Ribonuclease P Protein Component: Notes on an Antibody Interface

The target is the ribonuclease P protein component from a Planctomycetota bacterium.

Target sequence: MTSETTNQCLPRNVQLRSKRDYADVYANGVRVRGKYMRIVAAPTTKEVGARMGLSVGRKFESSAVSRNRVRRVLREAFRLQRHQLPALDLILIPNARGRSYRTPIIEDELLQLCADAWSKIEQG

Starting antibody Fv, numbered sequentially along each chain, with H: for heavy and L: for light: VH: EVQLQQSGPELEKPGASVKISCKASGYTKKNYFMNWVKQSNGKSLEWIGNINTKIGYTSYNQKFKGRATLTVDKSSSTAYMQLKSLTSEDSAVYYCARSPNFEFGFDYWGQGTTLTVSS VL: DIQMTQSPASLSASVGETVTITCRASKNIYEYLAWYQQKQGKSPQLLVYNADKLAEGVPSRFSGSGSGTQFSLKINSLQPEDFGSYYCQHGSTELLTFGGGTKLEIK

In silico complex, binder last:
């Protein structure tokens, strides 16, 4: 059996873009932490499934080139897995300074952290 | 080829519980959703919930939350739906149905399991 | 929650005719809509996913269209095997809702 074809594009409507979007998630979201990142996650009101925002600052990595590489890996992991995630508005915050961010590893951690966040939300 | 084989018909009394199985064969990917659907009177379809078979998180229709429990046994590729506190309103045909993700819809369905709840 | 309003509830047509079934969502659901066919005594079968993509093995006389809140399933040149029930469905990982169904009967 071949792999199922999925939509691999990252539409604008699954990206958190405004300060209000980020503020709402920070204010209402649950927090989960893994080896490479932590996530703030809140239920979405949009009927697109999961939505993703990033918080990759100078405290994590001073090099802009390195920050952009991490952003690209995080965004790519989300793009590949988003149809498997719970419908959450997510802020992905890398926390593994000095580690090499590799897409397959981030894909697995993203799935697990989102499942953990969903469990917390369902219990509340 | 993917096949979903469900357990056979059930006859139960009000207040009892039932557990329906759905065995998947012919599918090697571990990252998909198993969905459960109720069909009443041969007409209306109601989604009960799903479980992500790789990582185990579940989602439930609010109408069934607290009464339905979805599980998987990865070693046997078998999904289960338990429904407790049965009433005559639960008499229906129950399907398991697979989706690779929500973009694809339910591409494979089990044959259905008839549940009859009567005193 | 999302309400899926499917119309008509029943439809009579002759072999060779073209019919259209519609489904309206109470919220913008983008392209995340599927269509199913269910023949008497059988399990539902996927016809269309992601609004306009035909499932494997589905004849090209079936086509889906729409986005946002308004969706249609068109069946060109009806065949005897096309009579049965049709359902639309919105799906996400946490909320999946079926339309009320359309029974397509031979005239």
């Amino acid at each position: 059996m071949t792999s199922e074809t999925t939509n691999q594009c990252l539409p604008r409507n699954v990206q958190l873009r405004s300060k209000r979007d980020y503020a709402d998630v920070y204010a209402n979201g649950v927090r989960v932490r893994g080896k490479y990142m932590r996530i703030v996650a809140a239920p979405t009101t949009k009927e697109v499934g999961a939505r993703m925002g990033l918080s990759v600052g100078r405290k994590f990595e001073s090099s802009a080139v390195s920050r952009n590489r991490v952003r690209r890996v995080l965004r790519e992991a989300f793009r590949l897995q988003r149809h498997q995630l719970p419908a959450l508005d997510l802020i992905l915050i890398p926390n593994a300074r000095g580690r090499s961010y590799r897409t397959p590893i981030i894909e697995d951690e993203l799935l697990q952290l989102c499942a953990d966040a969903w469990s917390k939300i369902e219990q509340g | 080829e993917v096949q979903l084989q469900q357990s056979g018909p059930e006859l139960e009394k009000p207040g009892a519980s039932v557990k329906i199985s759905c065995k998947a064969s012919g599918y090697t990917k571990k990252n998909y959703f198993m969905n459960w659907v109720k069909q009443s009177n041969g007409k209306s379809l109601e989604w009960i919930g799903n479980i992500n078979t790789k990582i185990g998180y579940t989602s439930y229709n609010q109408k069934f939350k607290g009464r339905a429990t979805l599980t998987v046994d990865k070693s046997s590729s078998t999904a289960y739906m338990q429904l407790k506190s049965l009433t005559s309103e639960d008499s229906a045909v129950y399907y398991c149905a697979r989706s690779p993700n929500f973009e694809f819809g339910f591409d494979y369905w089990g044959q259905g399991t008839t549940l009859t709840v009567s005193s | 929650d999302i309400q899926m309003t499917q119309s008509p509830a029943s439809l009579s047509a002759s072999v060779g005719e073209t019919v259209t079934i519609t489904c309206r969502a109470s919220k913008n659901i983008y392209e995340y809509l599927a269509w199913y066919q269910q023949k008497q005594g059988k399990s539902p079968q996927l016809l269309v996913y992601n609004a306009d993509k035909l499932a494997e093995g589905v004849p090209s006389r079936f086509s889906g269209s729409g986005s946002g809140t308004q969706f249609s399933l068109k069946i060109n040149s009806l065949q005897p095997e096309d009579f049965g029930s049709y359902y639309c469905q919105h799906g996400s990982t946490e909320l999946l809702t079926f339309g009320g169904g359309t029974k397509l009967e031979i005239k």

No binding measurement stands behind these notes: the structures and the outcomes alike are computed, and every effect described is a prediction.

Design 1. The mutations are H:N52V/H:F102Y, made on the starting antibody, which is the first baseline. H:Asn52, in CDR-H2, hydrogen-bonds to target Gln84. H:Phe102, in CDR-H3, packs against target His83. The H:N52V/H:F102Y variant is predicted to be a much weaker binder than the baseline, so neither mutation is carried forward. The model finds no reliable placement for the new side chains, so there are no new contacts to read. Valine cannot replace the hydrogen bond of asparagine, which may contribute, but the two changes come together and their shares cannot be separated.

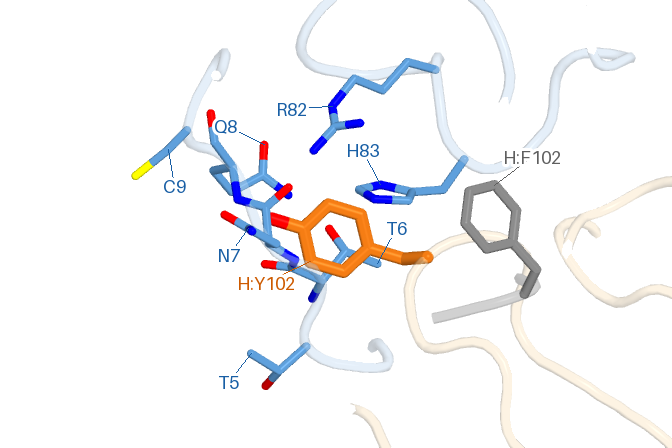
Close-up of H:F102Y laid onto the earlier design's pose, with the old side chain in gray, the new one in orange and target residues Arg82 and His83 among those in blue. Only one of the repeated predictions is pictured each time, with dashes for its possible hydrogen bonds; the text follows the consensus of the predictions, so the two can differ.

Design 2. The mutations are H:F102I/H:E103T, neighbours in CDR-H3. In the baseline, still the starting antibody, both H:Phe102 and H:Glu103 pack on target His83. Annotation for the binder: H:F102I/H:E103T is predicted to make it bind the target far worse. The baseline stands. Again the model settles on no dependable pose. One mutation removes an aromatic ring and the other a negative charge, both beside a histidine, and either loss could plausibly hurt. This design alone cannot say which matters more.

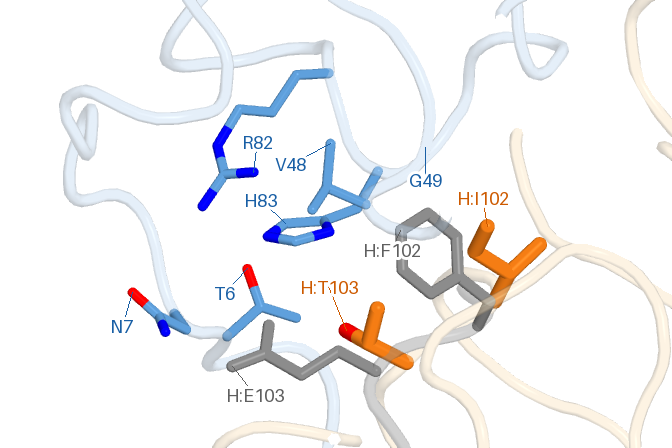
Close-up of H:F102I/H:E103T, with target residues Val48, Gly49, Arg82 and His83 among those drawn.

Design 3. The mutation is L:Y30L, in CDR-L1. L:Tyr30 lies against target Glu47 and Val48. The variant is set against the baseline, and its predicted binding to the target is found to be superior. L:Y30L is carried forward. L:Leu30 keeps only the Glu47 contact, but its surroundings change: L:Tyr32 now packs on Glu47 as well as Val48, and L:His90 gains a hydrogen bond to Glu47. In exchange, L:Ile2 leaves Glu47 and L:Thr93 loses its hydrogen bond to the backbone of target Leu85. A plausible reading is that the smaller side chain leaves more room for L:Tyr32.

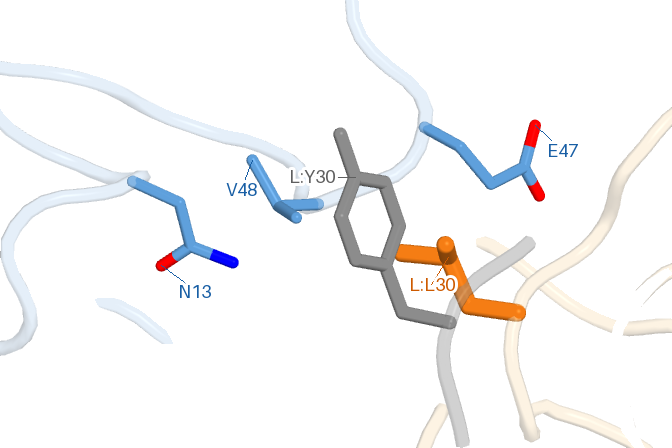
Close-up of L:Y30L, with target residues Asn13, Glu47 and Val48 drawn.

Design 4. The mutation is H:F102W, in CDR-H3, on the baseline that now carries L:Y30L. H:Phe102 touches the target only at His83. H:F102W in the binder, when compared with the baseline, is predicted to produce tighter binding, and it joins the baseline. H:Trp102 packs on target Val48, Gly49 and His83, and its side chain hydrogen-bonds to the backbone of Arg82 and His83. Its own backbone also pairs with that of His83. Elsewhere, H:Tyr57 gains a hydrogen bond to the Leu85 backbone, while L:Glu94 loses its packing on Pro86 and its hydrogen bond to the Ala87 backbone. The likely reason for the gain is that tryptophan offers a larger aromatic surface and a polar group that phenylalanine lacks.

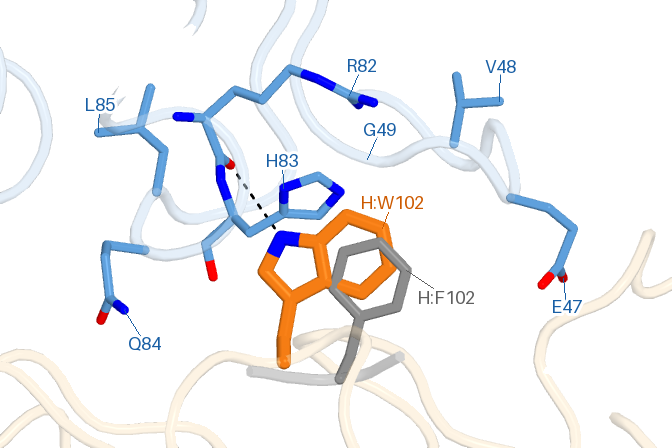
Close-up of H:F102W, with target residues Val48, Gly49, Arg82, His83 and Leu85 among those drawn.

Design 5. The mutation is L:Y32G, in CDR-L1. In the baseline, which now holds L:Leu30 and H:Trp102, L:Tyr32 packs on target Glu47 and Val48. The predicted binding call for L:Y32G against the target is a large loss, and the mutation is dropped. L:Gly32 keeps no lasting contact with the target, and the modelled pose of the antibody shifts. Glycine has no side chain to fill the space of the ring, so the light chain probably loses an important point of support here.

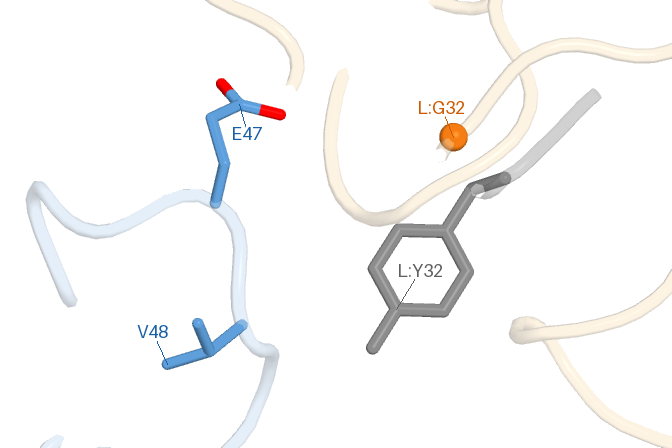
Close-up of L:Y32G, with target residues Glu47 and Val48 drawn.

Design 6. The mutation is L:I29Y, also in CDR-L1. L:Ile29 is a small hydrophobic residue that packs on target Glu47. The L:I29Y variant is predicted to be a much weaker binder than the baseline, which stays as it was. The model gives no trustworthy position for L:Tyr29, so the contacts do not explain the loss. Tyrosine is both larger and more polar than isoleucine, and it may not be accommodated in this part of the loop.

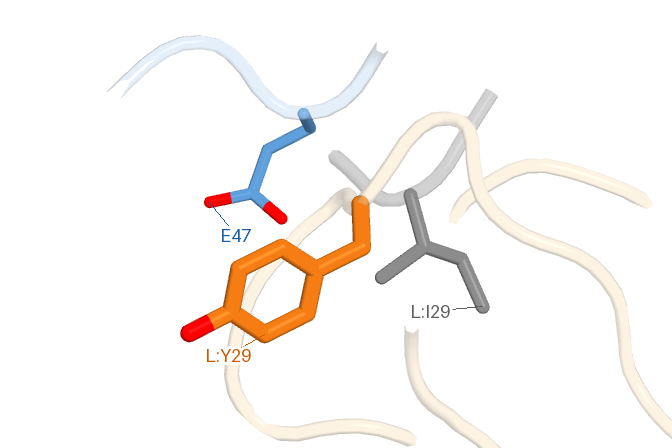
Close-up of L:I29Y, with target residue Glu47 drawn.

Design 7. The mutation is L:Y32W, which returns to the CDR-L1 tyrosine that packs on target Glu47 and Val48. Annotation for the binder: L:Y32W is predicted to make it bind the target far worse. The baseline keeps its tyrosine. L:Trp32 still packs on Glu47 and even hydrogen-bonds to its backbone, but the contact with Val48 is gone. Tryptophan is bulkier than tyrosine, so a poor fit is a reasonable guess, though the contacts alone do not account for so large a drop.

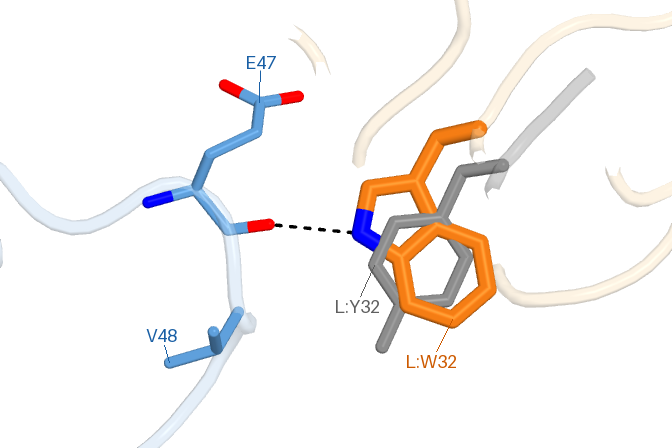
Close-up of L:Y32W, with target residues Glu47 and Val48 drawn.

Design 8. The mutation is H:E103L, in CDR-H3. In the baseline, H:Glu103 both packs on target His83 and hydrogen-bonds to it. The H:E103L variant is set against the baseline, and its predicted binding to the target is found to be far inferior. The glutamate stays. The model yields no confident arrangement around H:Leu103. Leucine is similar in size to glutamate but has neither charge nor hydrogen-bonding ability, so the polar interaction with the histidine is probably what is missed.

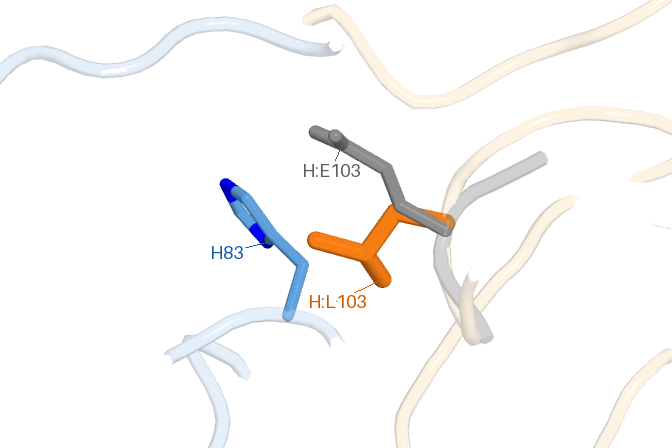
Close-up of H:E103L, with target residue His83 drawn.

Design 9. The mutation is L:L30F, at the CDR-L1 position where the baseline has leucine packing on target Glu47. L:L30F in the binder, when compared with the baseline, is predicted to produce looser binding, and leucine is retained. L:Phe30 itself touches more of the target, reaching both Glu47 and Val48. However, L:Tyr32 loses its packing on those same two residues, and H:Lys54 loses its packing on target Leu111. The larger ring seems to take over contacts from L:Tyr32 instead of adding to them.

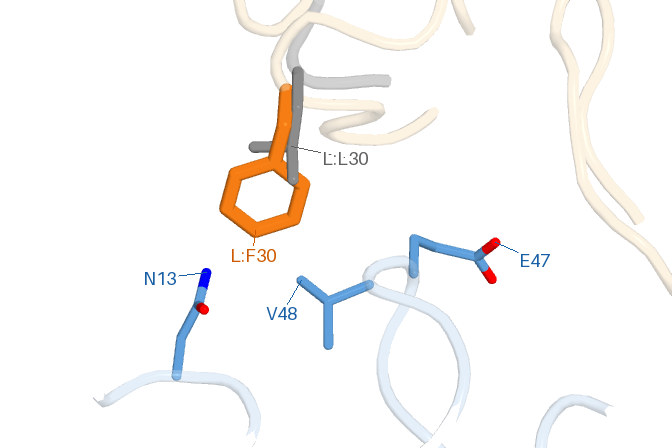
Close-up of L:L30F, with target residues Asn13, Glu47 and Val48 drawn.

Design 10. The mutation is L:T93V, in CDR-L3. In the baseline, L:Thr93 makes only marginal contact with target Leu85, Pro86 and Ala87. The predicted binding call for L:T93V against the target is no change, and threonine remains in the baseline. L:Val93 packs somewhat more firmly on Pro86 and Ala87. Valine is close to threonine in size but lacks its hydroxyl group, so that group appears to do little for binding at this stage.

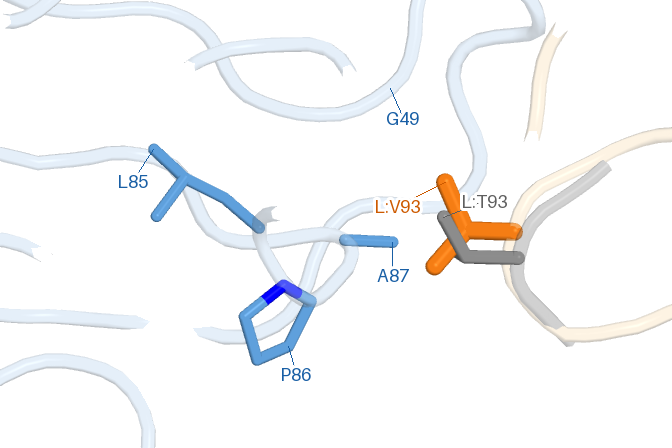
Close-up of L:T93V, with target residues Gly49, Leu85, Pro86 and Ala87 drawn.

Design 11. The mutation is H:Y57F, in CDR-H2. H:Tyr57 packs on target Gln84, Leu85, Pro86 and Trp118, and its side chain hydrogen-bonds to the backbone of Gln84 and Leu85. The H:Y57F variant is predicted to be about as strong a binder as the baseline, which keeps its tyrosine. H:Phe57 preserves all four packing contacts and loses both hydrogen bonds. The aromatic ring therefore seems to matter more here than the hydroxyl group.

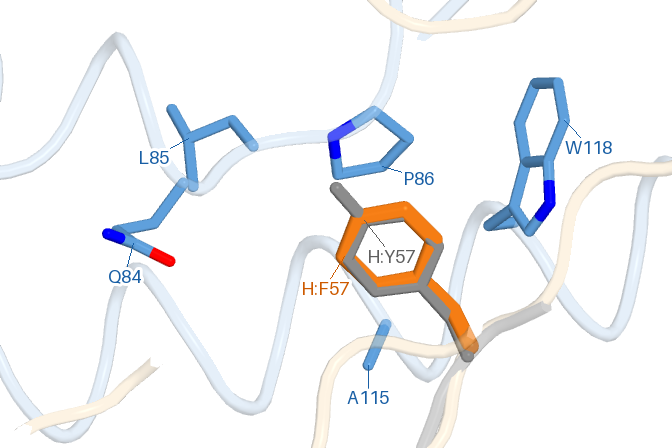
Close-up of H:Y57F, with target residues Gln84, Leu85, Pro86, Ala115 and Trp118 drawn.

Design 12. The mutations are H:I55V/L:E94R. H:Ile55, in CDR-H2, packs on target Leu111 and Ala115; L:Glu94, in CDR-L3, packs on target Ala87 and Trp118. Annotation for the binder: H:I55V/L:E94R is predicted to make it bind the target better. Both mutations enter the baseline. H:Val55 keeps its two contacts and adds Gln112, while L:Arg94 packs on Thr45 and Ala87 and leaves Trp118. H:Lys54 loses its packing on Leu111, and H:Tyr57 loses its hydrogen bond to the Leu85 backbone. Valine retains a hydrophobic surface and arginine reverses a charge, but the gain belongs to the pair and cannot be assigned to either.

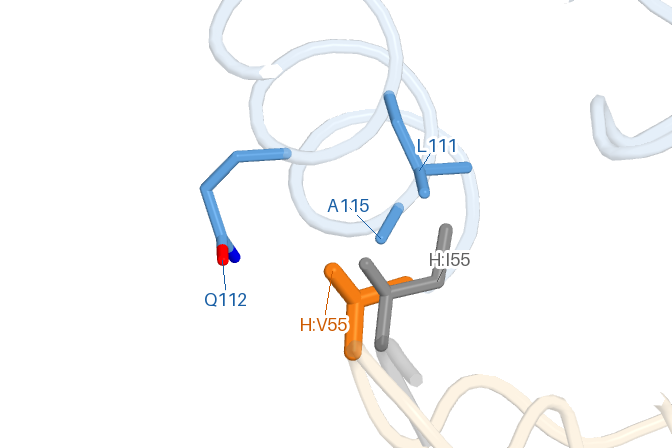
Close-up of H:I55V, with target residues Leu111, Gln112 and Ala115 drawn.

Design 13. The mutation is H:F33L, in CDR-H1, on the baseline that now includes H:Val55 and L:Arg94. H:Phe33 packs on target Gln84. The H:F33L variant is set against the baseline, and its predicted binding to the target is found to be inferior. Phenylalanine stays. H:Leu33 has only a faint contact with Gln84, and H:Trp102 loses its hydrogen bond to the Arg82 backbone. H:Asn31 gains hydrogen bonds to Gln81 and Gln84, and H:Tyr57 packs on Gln84, yet these do not appear to compensate. The loss of a broad aromatic face is the likely cause.

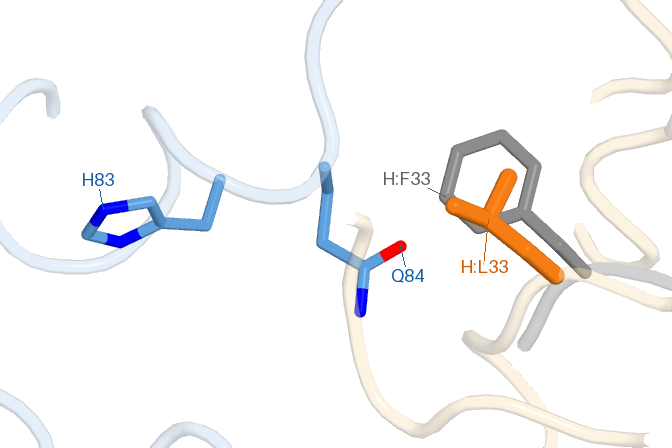
Close-up of H:F33L, with target residues His83 and Gln84 drawn.

Design 14. The mutation is H:Y57L, in CDR-H2. In the current baseline, H:Tyr57 packs on target Pro86, Ala115 and Trp118 and hydrogen-bonds to the Gln84 backbone. H:Y57L in the binder, when compared with the baseline, is predicted to produce much looser binding, and it is not kept. No dependable pose emerges for H:Leu57. Leucine is hydrophobic but not aromatic, which suggests that greasiness alone does not satisfy this site.

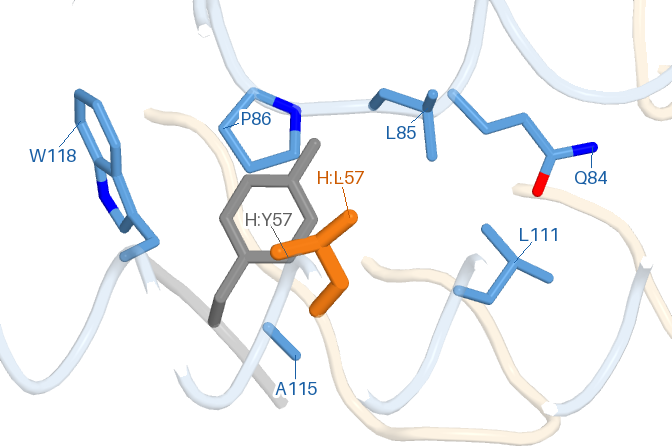
Close-up of H:Y57L, with target residues Pro86, Leu111, Ala115 and Trp118 among those drawn.

Design 15. The mutations are L:Y32F/L:G91I. L:Tyr32, in CDR-L1, packs on target Glu47 and Val48; L:Gly91, in CDR-L3, has no stable contact with the target. The predicted binding call for L:Y32F/L:G91I against the target is no real change, and the baseline is left alone. L:Phe32 keeps both contacts of the tyrosine, and L:Ile91 only grazes Glu47. H:Trp102 loses its hydrogen bond to the His83 backbone. The retained ring may explain the even result, although paired mutations could also hide opposing effects.

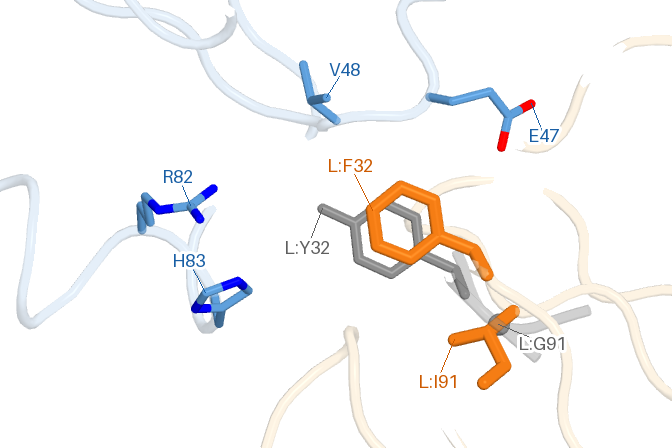
Close-up of L:Y32F/L:G91I, with target residues Glu47, Val48, Arg82 and His83 drawn.

Design 16. The mutation is L:G91N, at the same CDR-L3 glycine, which has no steady contact with the target. The L:G91N variant is predicted to be no different from the baseline in binding, and glycine stays. L:Asn91 makes no lasting target contact either. H:Asn31 gains a hydrogen bond to target Gln81 and H:Lys54 packs on Leu111, without a visible benefit. The position probably lies too far from the target for its side chain to contribute directly.

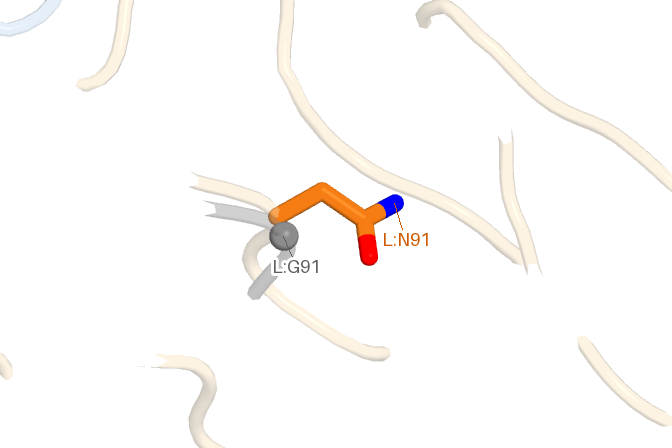
Close-up of L:G91N, where no target residue is close enough to be drawn.

Design 17. The mutation is H:Y57I, again at the CDR-H2 tyrosine that packs on target Pro86, Ala115 and Trp118 and hydrogen-bonds to the Gln84 backbone. Annotation for the binder: H:Y57I is predicted to make it bind the target far worse. The tyrosine is kept. The model offers no reliable placement for H:Ile57. Isoleucine, like leucine, is hydrophobic without being aromatic, and the missing ring is again the simplest explanation.

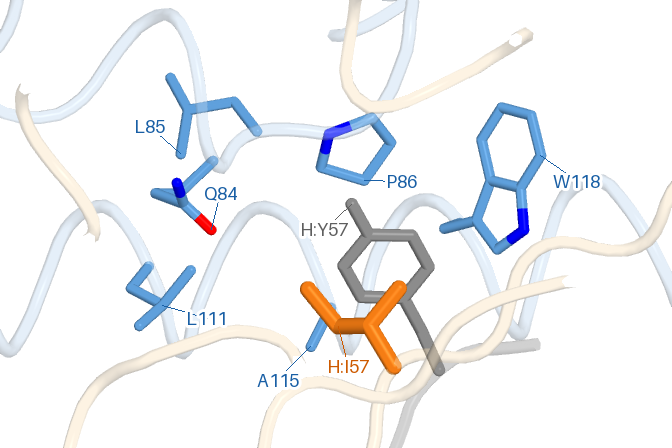
Close-up of H:Y57I, with target residues Pro86, Leu111, Ala115 and Trp118 among those drawn.

The overall best is Design 12, which carries L:Y30L, H:F102W, H:I55V and L:E94R. It is predicted to bind far better than the starting antibody, and its modelled interface is a confident one.

Final antibody Fv: VH: EVQLQQSGPELEKPGASVKISCKASGYTKKNYFMNWVKQSNGKSLEWIGNINTKVGYTSYNQKFKGRATLTVDKSSSTAYMQLKSLTSEDSAVYYCARSPNWEFGFDYWGQGTTLTVSS VL: DIQMTQSPASLSASVGETVTITCRASKNILEYLAWYQQKQGKSPQLLVYNADKLAEGVPSRFSGSGSGTQFSLKINSLQPEDFGSYYCQHGSTRLLTFGGGTKLEIK

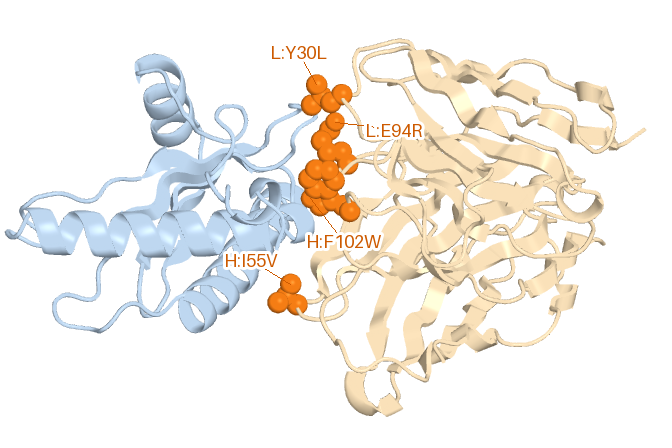
The whole final complex, with the target in pale blue, the binder in pale orange and the side chains that differ from the start shown as orange spheres.

What does this target want from a binder? The predictions favor aromatic side chains at a few fixed places on the heavy chain. Position H:57, against target Pro86, Ala115 and Trp118, needs a ring: tyrosine and phenylalanine perform alike, while leucine and isoleucine are much worse. Position H:102, beside target His83, does best with tryptophan, which also reaches Val48, Gly49 and the backbone of Arg82. Tyrosine and isoleucine fare badly there, but each was tested with a second mutation. Position H:33 favors phenylalanine over leucine against Gln84.

Next to H:102, position H:103 favors glutamate, which can hydrogen-bond to His83. Leucine is much worse, and threonine fails in a pair that leaves its own share unclear.

On the light chain, the patch around target Glu47 and Val48 is sensitive to size. Position L:32 favors a ring no larger than tyrosine: glycine and tryptophan both lose heavily, while phenylalanine holds even, though only tested alongside L:G91I. Position L:30 favors leucine over tyrosine or phenylalanine, and L:29 favors isoleucine over tyrosine. Positions L:91 and L:93 tolerate the changes tried and offer little to gain from them.

Valine at H:55 and arginine at L:94 are favored together, with the credit undivided. Asparagine at H:52 hydrogen-bonds to Gln84 and is best kept, although its replacement was tested only in a pair. The salt bridges from H:Lys54 to Asp108 and from H:Lys65 to Glu122 persist in the final model but were never tested by mutation. The changes to avoid are removing the rings at H:57 and L:32, removing the glutamate at H:103, and adding bulk at L:29, L:30 or L:32.